The target was a YcaO domain-containing protein from Actinomycetes.

Target sequence: MATRKHRWPKTQDGIEDAALHILEWLAEQGVNATLRVDADRLAEDRPAWTFAASGGPLPHGIRADGATPDQCLSMALAELRTAGINVPY

Starting binder sequence: SSPRELSDAIEQVKNGEISADEVRAFLRRFLGLVRIGGLTPEPLRELGELLALVEKKFPELSEIISKILKTAEEVDPEAGKILYDAFERYLQ

Predicted complex (target, then binder):
């Protein structure tokens, strides 16, 4: 096989729109954030989606992992709120 | 792409200042937020008001409205009830 093709989980309707909105809103608050998928964890059938945030009003870096983008983002919002970032939704 | 707040979207729909395509994009964002399960009661009530206005003005968007209502209930029944009650109140 010249190229290995990996099947990525389908993003549910609206998750990409919500993800971009959350990342952009956080940047406006001075918070650096990433949402990424880890290829090694995905290949091992482990929770591969990672949200990470730091800076601005955050007292420390946060990280959330999930098997899907929506699970990851749901956990990320909980971590942000626990850290004192009152996401306005 | 224009409105960033539910209150702005509500006003733009009321004033006829927003297209069906722009409303659809805004509603896709909130479908995602509902799936994540992060909305608190007041945003849910505002979303319900918006959905009712959109249902009246843009009947071609009824499918995404139904999907949002159904998804909210499936993710969090308490949130879904708040959303549905507001939708029904403003639809009257």
């Amino acid at each position: 096989m010249a190229t290995r093709k990996h099947r990525w989980p389908k993003t549910q309707d609206g998750i990409e729109d919500a993800a971009l909105h959350i990342l952009e809103w956080l940047a406006e608050q001075g918070v650096n954030a990433t949402l990424r998928v880890d290829a090694d964890r995905l290949a091992e059938d482990r929770p591969a989606w990672t949200f990470a945030a730091s800076g601005g009003p955050l007292p420390h870096g946060i990280r959330a992992d999930g098997a899907t983008p929506d699970q990851c983002l749901s956990m990320a919002l909980a971590e942000l709120r626990t850290a004192g970032i009152n996401v306005p939704y | 792409s224009s409105p960033r707040e539910l209150s702005d979207a509500i006003e733009q729909v009321k004033n006829g200042e927003i297209s069906a395509d722009e409303v659809r994009a805004f509603l896709r964002r909130f479908l995602g937020l509902v799936r994540i399960g992060g909305l608190t009661p007041e945003p849910l009530r505002e979303l319900g008001e918006l959905l009712a206005l959109v249902e009246k003005k843009f009947p071609e968007l009824s499918e995404i409205i139904s999907k949002i209502l159904k998804t909210a209930e499936e993710v969090d029944p308490e949130a879904g009830k708040i959303l549905y009650d507001a939708f029904e109140r403003y639809l009257q």

All structures and binding outcomes reported here were computed rather than measured.

## Candidate 1

Mutating binder arginine 28 to methionine was predicted to be highly detrimental to binding relative to the parent, here the starting design. Arg28, in helix 2, had formed salt bridges with target Glu16 and Asp17, which uncharged methionine cannot do. The variant could not be placed reliably on the target and was dropped.

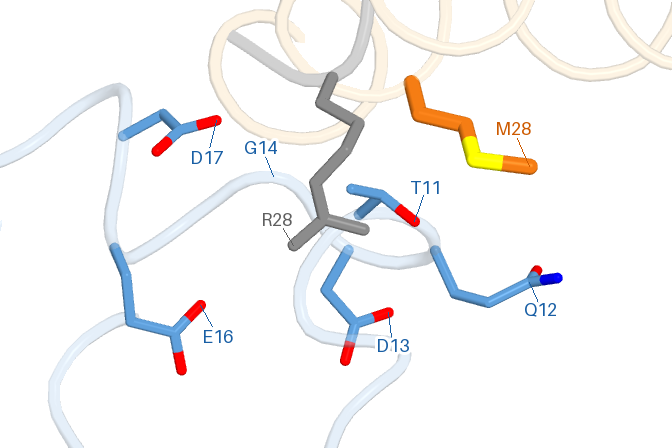
Arginine 28 to methionine, with the old side chain gray, the new one orange and target residues, including Glu16 and Asp17, blue. In every panel, a dashed line is a polar contact in that particular model; the text goes by what most predictions agree on, which may be fewer bonds.

## Candidate 2

In silico, arginine 4 to glycine together with lysine 67 to valine greatly lowered affinity, and the parent was kept. Binder Arg4, in a loop, and Lys67, in helix 4, had formed salt bridges with target Glu28 and Asp13, respectively. No dependable complex emerged, and the two effects could not be separated.

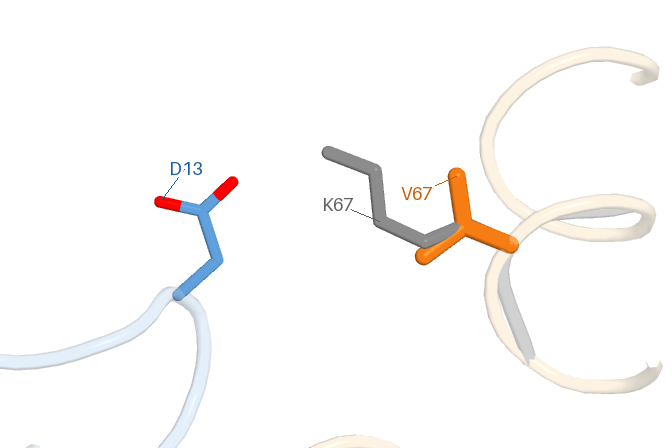
Lysine 67 to valine near target Asp13, overlaid on the parent's pose.

## Candidate 3

The phenylalanine 30 to tryptophan variant seemed, as modelled, to bind much more strongly, and it became the parent. Binder Phe30, in helix 2, had made no consistent contact, whereas Trp30 grazed target Tyr89. Binder Arg28 also gained packing against target Asp17, while binder Ile36 lost target Leu77. The larger ring may have extended the residue's reach, but these small shifts did not fully explain the gain.

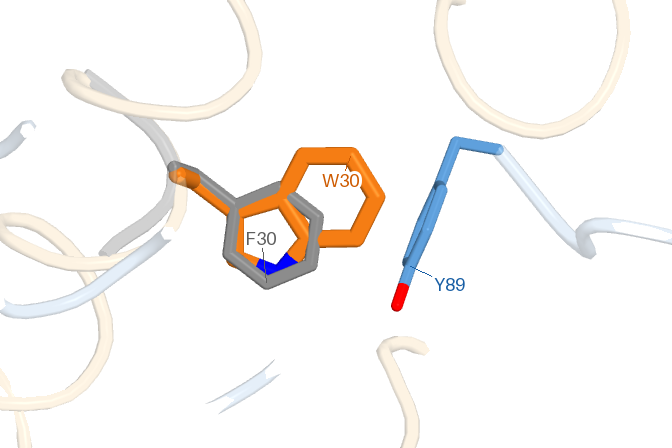
Phenylalanine 30 to tryptophan beside target Tyr89.

## Candidate 4

Arginine 35 to phenylalanine with leucine 39 to phenylalanine was predicted to harm binding severely, and neither was retained. Binder Arg35, in helix 2, had rested against target Gln12 and Ile15 and hydrogen-bonded to the Asp13 backbone, while binder loop residue Leu39 lay against target Tyr89. The variant's placement was uncertain. Phenylalanine cannot donate that hydrogen bond, although either mutation could have been responsible.

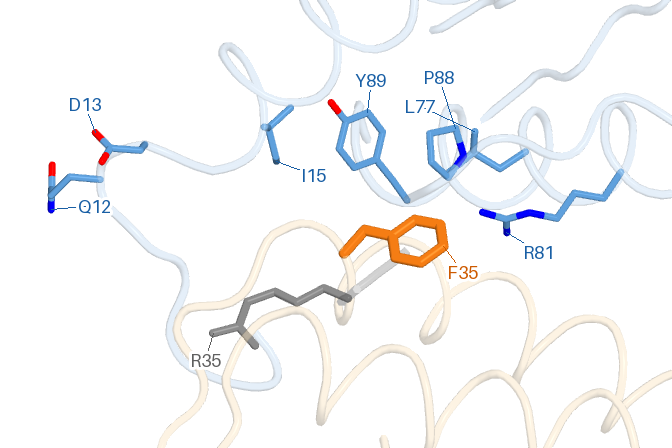
Arginine 35 to phenylalanine near target Gln12, Asp13 and Ile15.

## Candidate 5

In silico, leucine 39 to tyrosine lowered affinity, so leucine stayed. Both side chains contacted target Tyr89, but binder Thr40 lost a hydrogen bond to that residue's backbone. Binder Arg28 also lost its packing against target Asp17, although binder Ile36 regained target Leu77. The bulkier ring may have disturbed the loop.

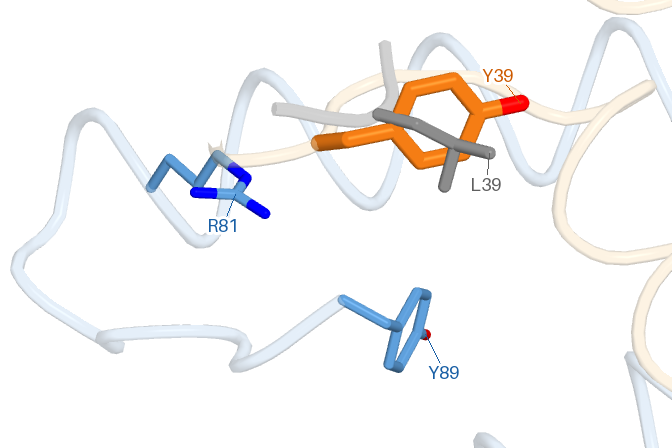
Leucine 39 to tyrosine beside target Arg81 and Tyr89.

## Candidate 6

The variant combining glycine 32 to lysine with lysine 81 to aspartate appeared in the predictions to bind far less strongly than the parent and was discarded. Binder Gly32, in helix 2, had lightly touched target Asp13, Gly14, Ile15 and Ala18, whereas binder Lys81, in helix 5, had no stable contact. No clear binding mode was found. Position 32 was the likelier cause, though this pair alone could not establish that.

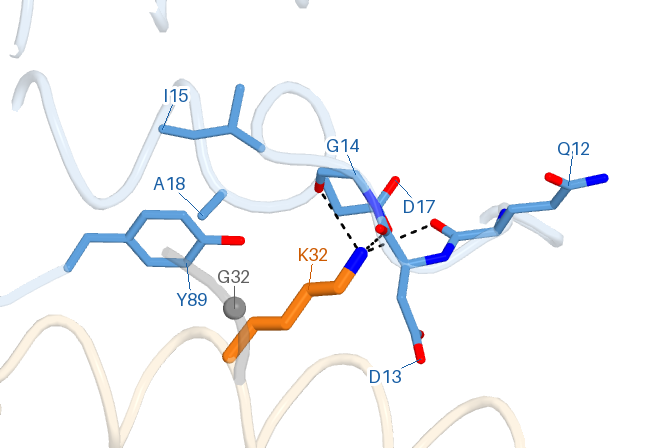
Glycine 32 to lysine near target Asp13, Gly14, Ile15 and Ala18.

## Candidate 7

Glycine 32 to lysine alone was predicted to be highly detrimental, and the parent stood. The binder again lacked a reliable placement, so the mutation at position 81 was not needed for the loss. Glycine probably let helix 2 approach the target around Gly14 and Ala18 too closely for a long side chain to fit.

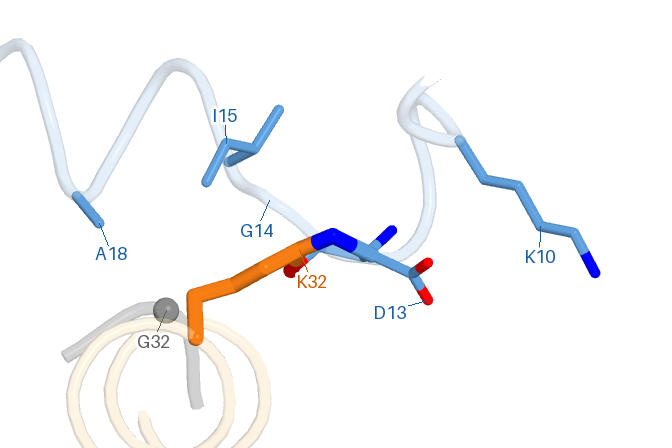
Glycine 32 to lysine with target Lys10, Asp13, Gly14, Ile15 and Ala18.

## Candidate 8

In silico, glutamate 5 to methionine raised affinity, and it was carried forward. Binder loop residue Glu5 had made no lasting contact, while Met5 settled against target Pro88. A flexible, nonpolar side chain suits the proline ring, and this apparently outweighed the loss of the salt bridge between binder Arg28 and target Glu16.

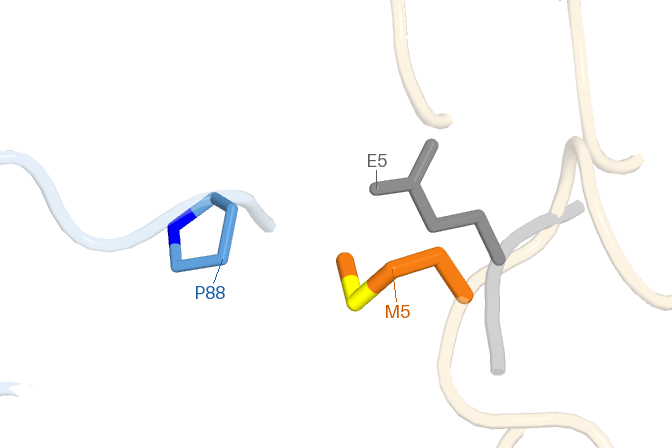
Glutamate 5 to methionine beside target Pro88.

## Candidate 9

The arginine 29 to lysine variant seemed, by computation, to bind less strongly than the parent and was not kept. Either residue packed from helix 2 against target Asp17 and His21, but binder Met5 and Trp30 lost their contacts with target Pro88 and Tyr89, respectively. Because charge was conserved, arginine's broad, flat end may have helped to seat the binder.

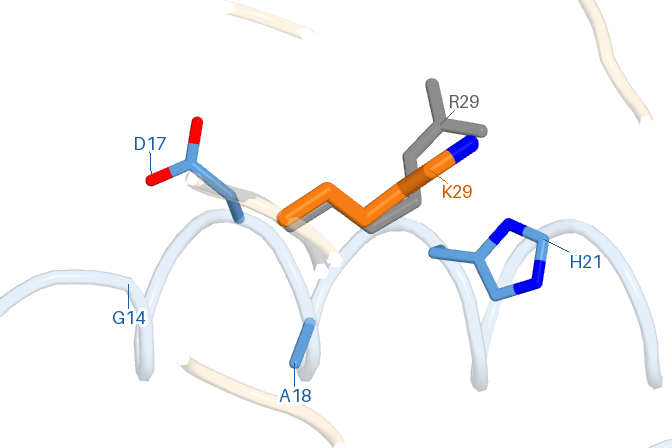
Arginine 29 to lysine near target Asp17 and His21.

## Candidate 10

Lysine 67 to glutamate was predicted to be detrimental relative to the parent, which was retained. The salt bridge to target Asp13 disappeared, and binder Glu67 found no regular partner, plausibly because like charges repel. Binder Arg28 recovered its bridge to target Glu16, but this did not compensate.

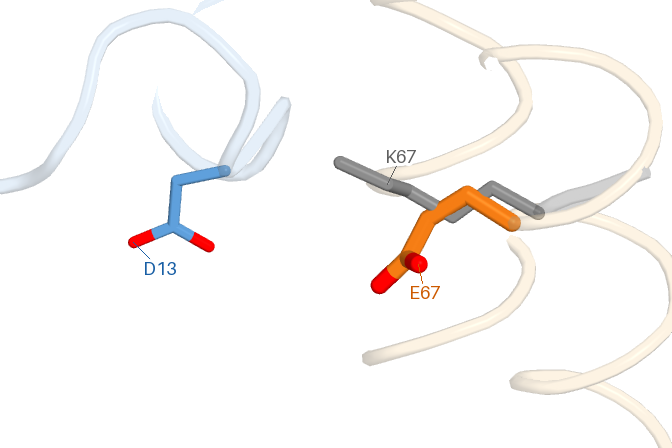
Lysine 67 to glutamate near target Asp13.

## Candidate 11

In silico, arginine 35 to tyrosine sharply lowered affinity, so arginine remained. Binder Arg35 had combined packing against target Gln12 and Ile15 with a hydrogen bond to the Asp13 backbone, whereas the variant gave no trustworthy complex. A rigid ring probably could not reproduce that arrangement, consistent with the phenylalanine in candidate 4.

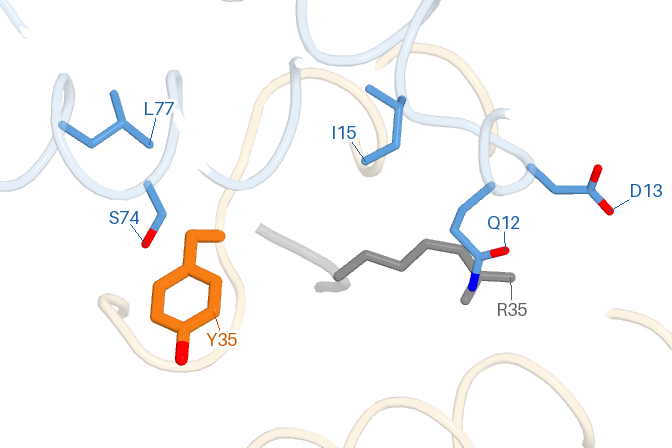
Arginine 35 to tyrosine near target Gln12, Asp13 and Ile15, overlaid on the parent's pose.

## Candidate 12

The arginine 28 to alanine variant appeared, as modelled, to bind much more weakly than the parent and was set aside. The salt bridge to target Asp17 gave way to glancing contacts with target Gly14 and Asp17. As with methionine, removing the positive charge facing this acidic patch was the probable cause.

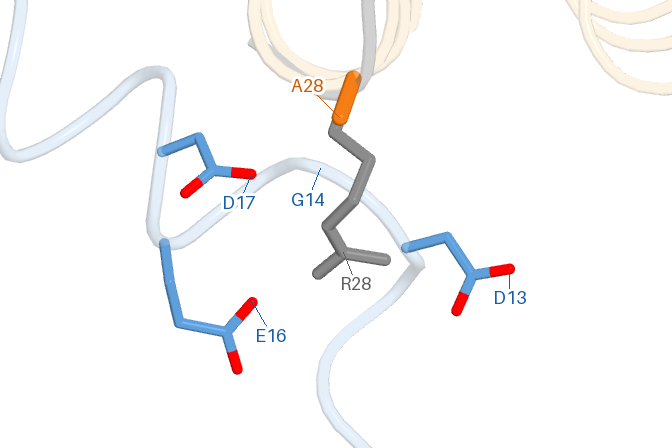
Arginine 28 to alanine near target Gly14, Glu16 and Asp17.

## Candidate 13

Arginine 28 to lysine was predicted to be roughly neutral for binding, leaving the parent unchanged. Binder Lys28 formed a salt bridge with target Asp13 instead of Asp17 and lay against target Gly14 and Asp17, while binder Thr40 lost its packing against target Tyr89. Set beside methionine and alanine, this suggested that positive charge mattered more here than exact shape.

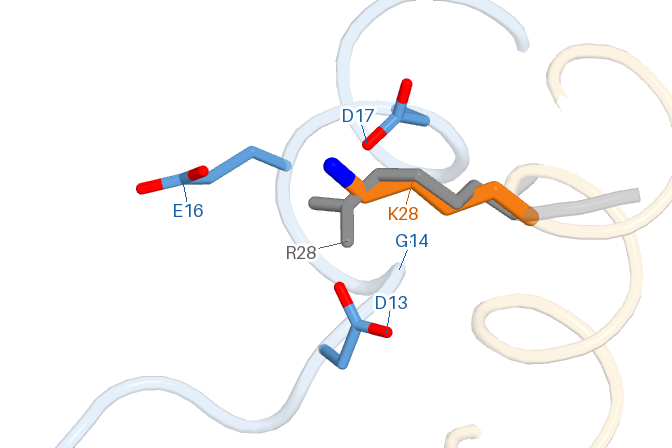
Arginine 28 to lysine near target Asp13, Gly14 and Asp17.

## Candidate 14

In silico, leucine 31 to histidine greatly reduced affinity, and it was not adopted. Both residues leaned from helix 2 against target Asp13, but the surrounding contacts changed. Binder Arg35 gained a salt bridge to Asp13 while losing its hydrogen bond to that residue's backbone and its contact with target Gln12. Binder Lys67 lost its own bridge to Asp13. The polar ring may have upset this network.

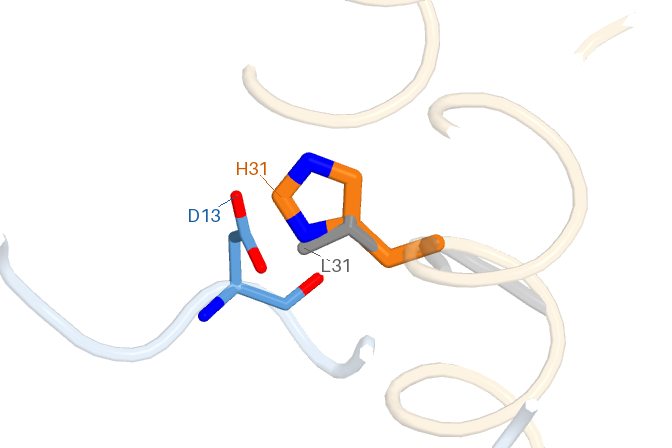
Leucine 31 to histidine beside target Asp13.

## Candidate 15

The variant carrying arginine 4 to tyrosine and threonine 40 to glutamine seemed in the predictions to bind more strongly, and it became the parent. Binder Tyr4 replaced the salt bridge to target Glu28 with a hydrogen bond and lay against target His21, Trp25 and Glu28. Binder loop residue Gln40 kept the packing and backbone-to-backbone hydrogen bond with target Tyr89, lost threonine's other bond to that backbone, and reached target Arg81. Broader packing at either site could explain the gain, as neither mutation was tested alone.

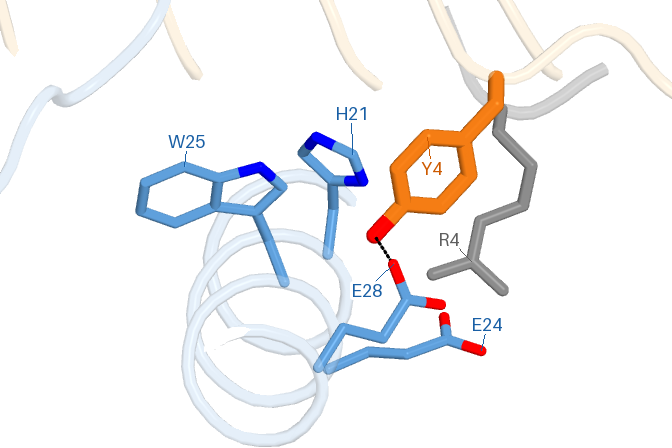
Arginine 4 to tyrosine near target His21, Glu24, Trp25 and Glu28.

## Candidate 16

Isoleucine 36 to phenylalanine was predicted to impair binding severely, so isoleucine was kept. Binder Ile36, in helix 2, had nestled against target Asp70, Leu73 and Ser74, with its backbone hydrogen-bonded to Ser74. The variant had no well-defined position on the target, possibly because the ring was too large for this site.

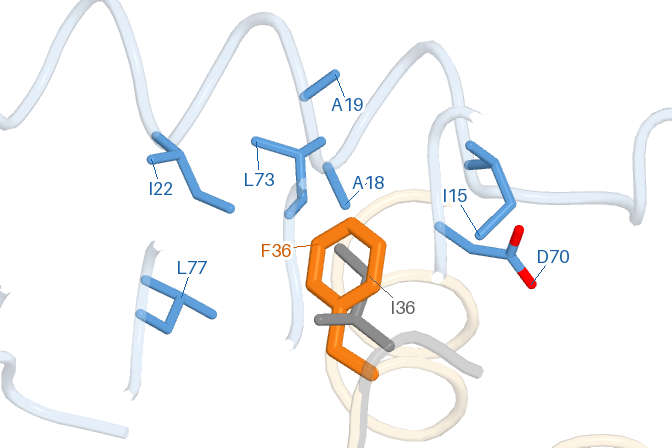
Isoleucine 36 to phenylalanine near target Ile15, Asp70, Leu73 and Leu77.

## Candidate 17

In silico, glycine 38 to isoleucine lowered affinity, and the parent was retained. This binder loop position kept its backbone hydrogen bond to target Arg81 and added packing against target Ser74, Leu77 and Tyr89. Binder Tyr4 also gained a hydrogen bond to the backbone of target Trp25. These contacts did not explain the decline, but the loop may need a conformation that glycine adopts more easily.

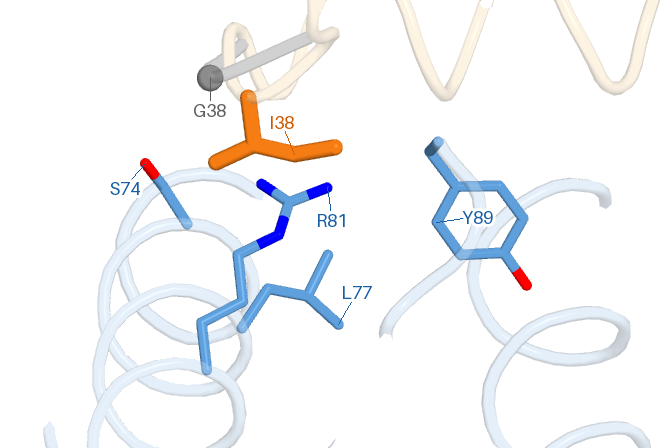
Glycine 38 to isoleucine near target Ser74, Leu77, Arg81 and Tyr89.

## Final design and target preferences

Candidate 15 ranked highest and was predicted to bind far better than the starting design. It carried arginine 4 to tyrosine, glutamate 5 to methionine, phenylalanine 30 to tryptophan and threonine 40 to glutamine.

Final binder sequence: SSPYMLSDAIEQVKNGEISADEVRAFLRRWLGLVRIGGLQPEPLRELGELLALVEKKFPELSEIISKILKTAEEVDPEAGKILYDAFERYLQ

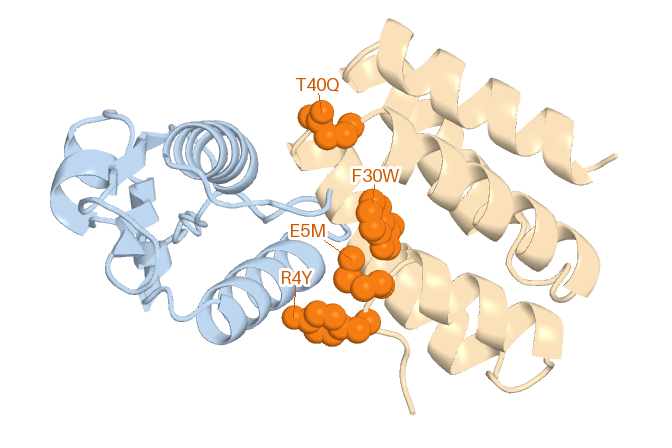
The final complex, with the target pale blue, the binder pale orange and side chains that differ from the start as orange spheres.

The predictions favored an interface built on binder helix 2 and the loop after it. Facing target Asp13 and Asp17, they preferred arginine or lysine at binder position 28, arginine at 29 and 35, leucine at 31 and lysine at 67. Around target Pro88 and Tyr89, they favored hydrophobic contacts from binder Met5, Trp30 and Leu39, alongside Leu33 and Pro43, which were never varied. Binder Tyr4 and Gln40 were favored as a pair, and glycine was preferred at 32 and 38 and isoleucine at 36.

The predictions disfavored uncharged residues at binder position 28, lysine at 29 or 32, histidine at 31, an acid at 67, the aromatic rings tried at 35, 36 and 39, and a branched side chain at 38, even though it added contacts.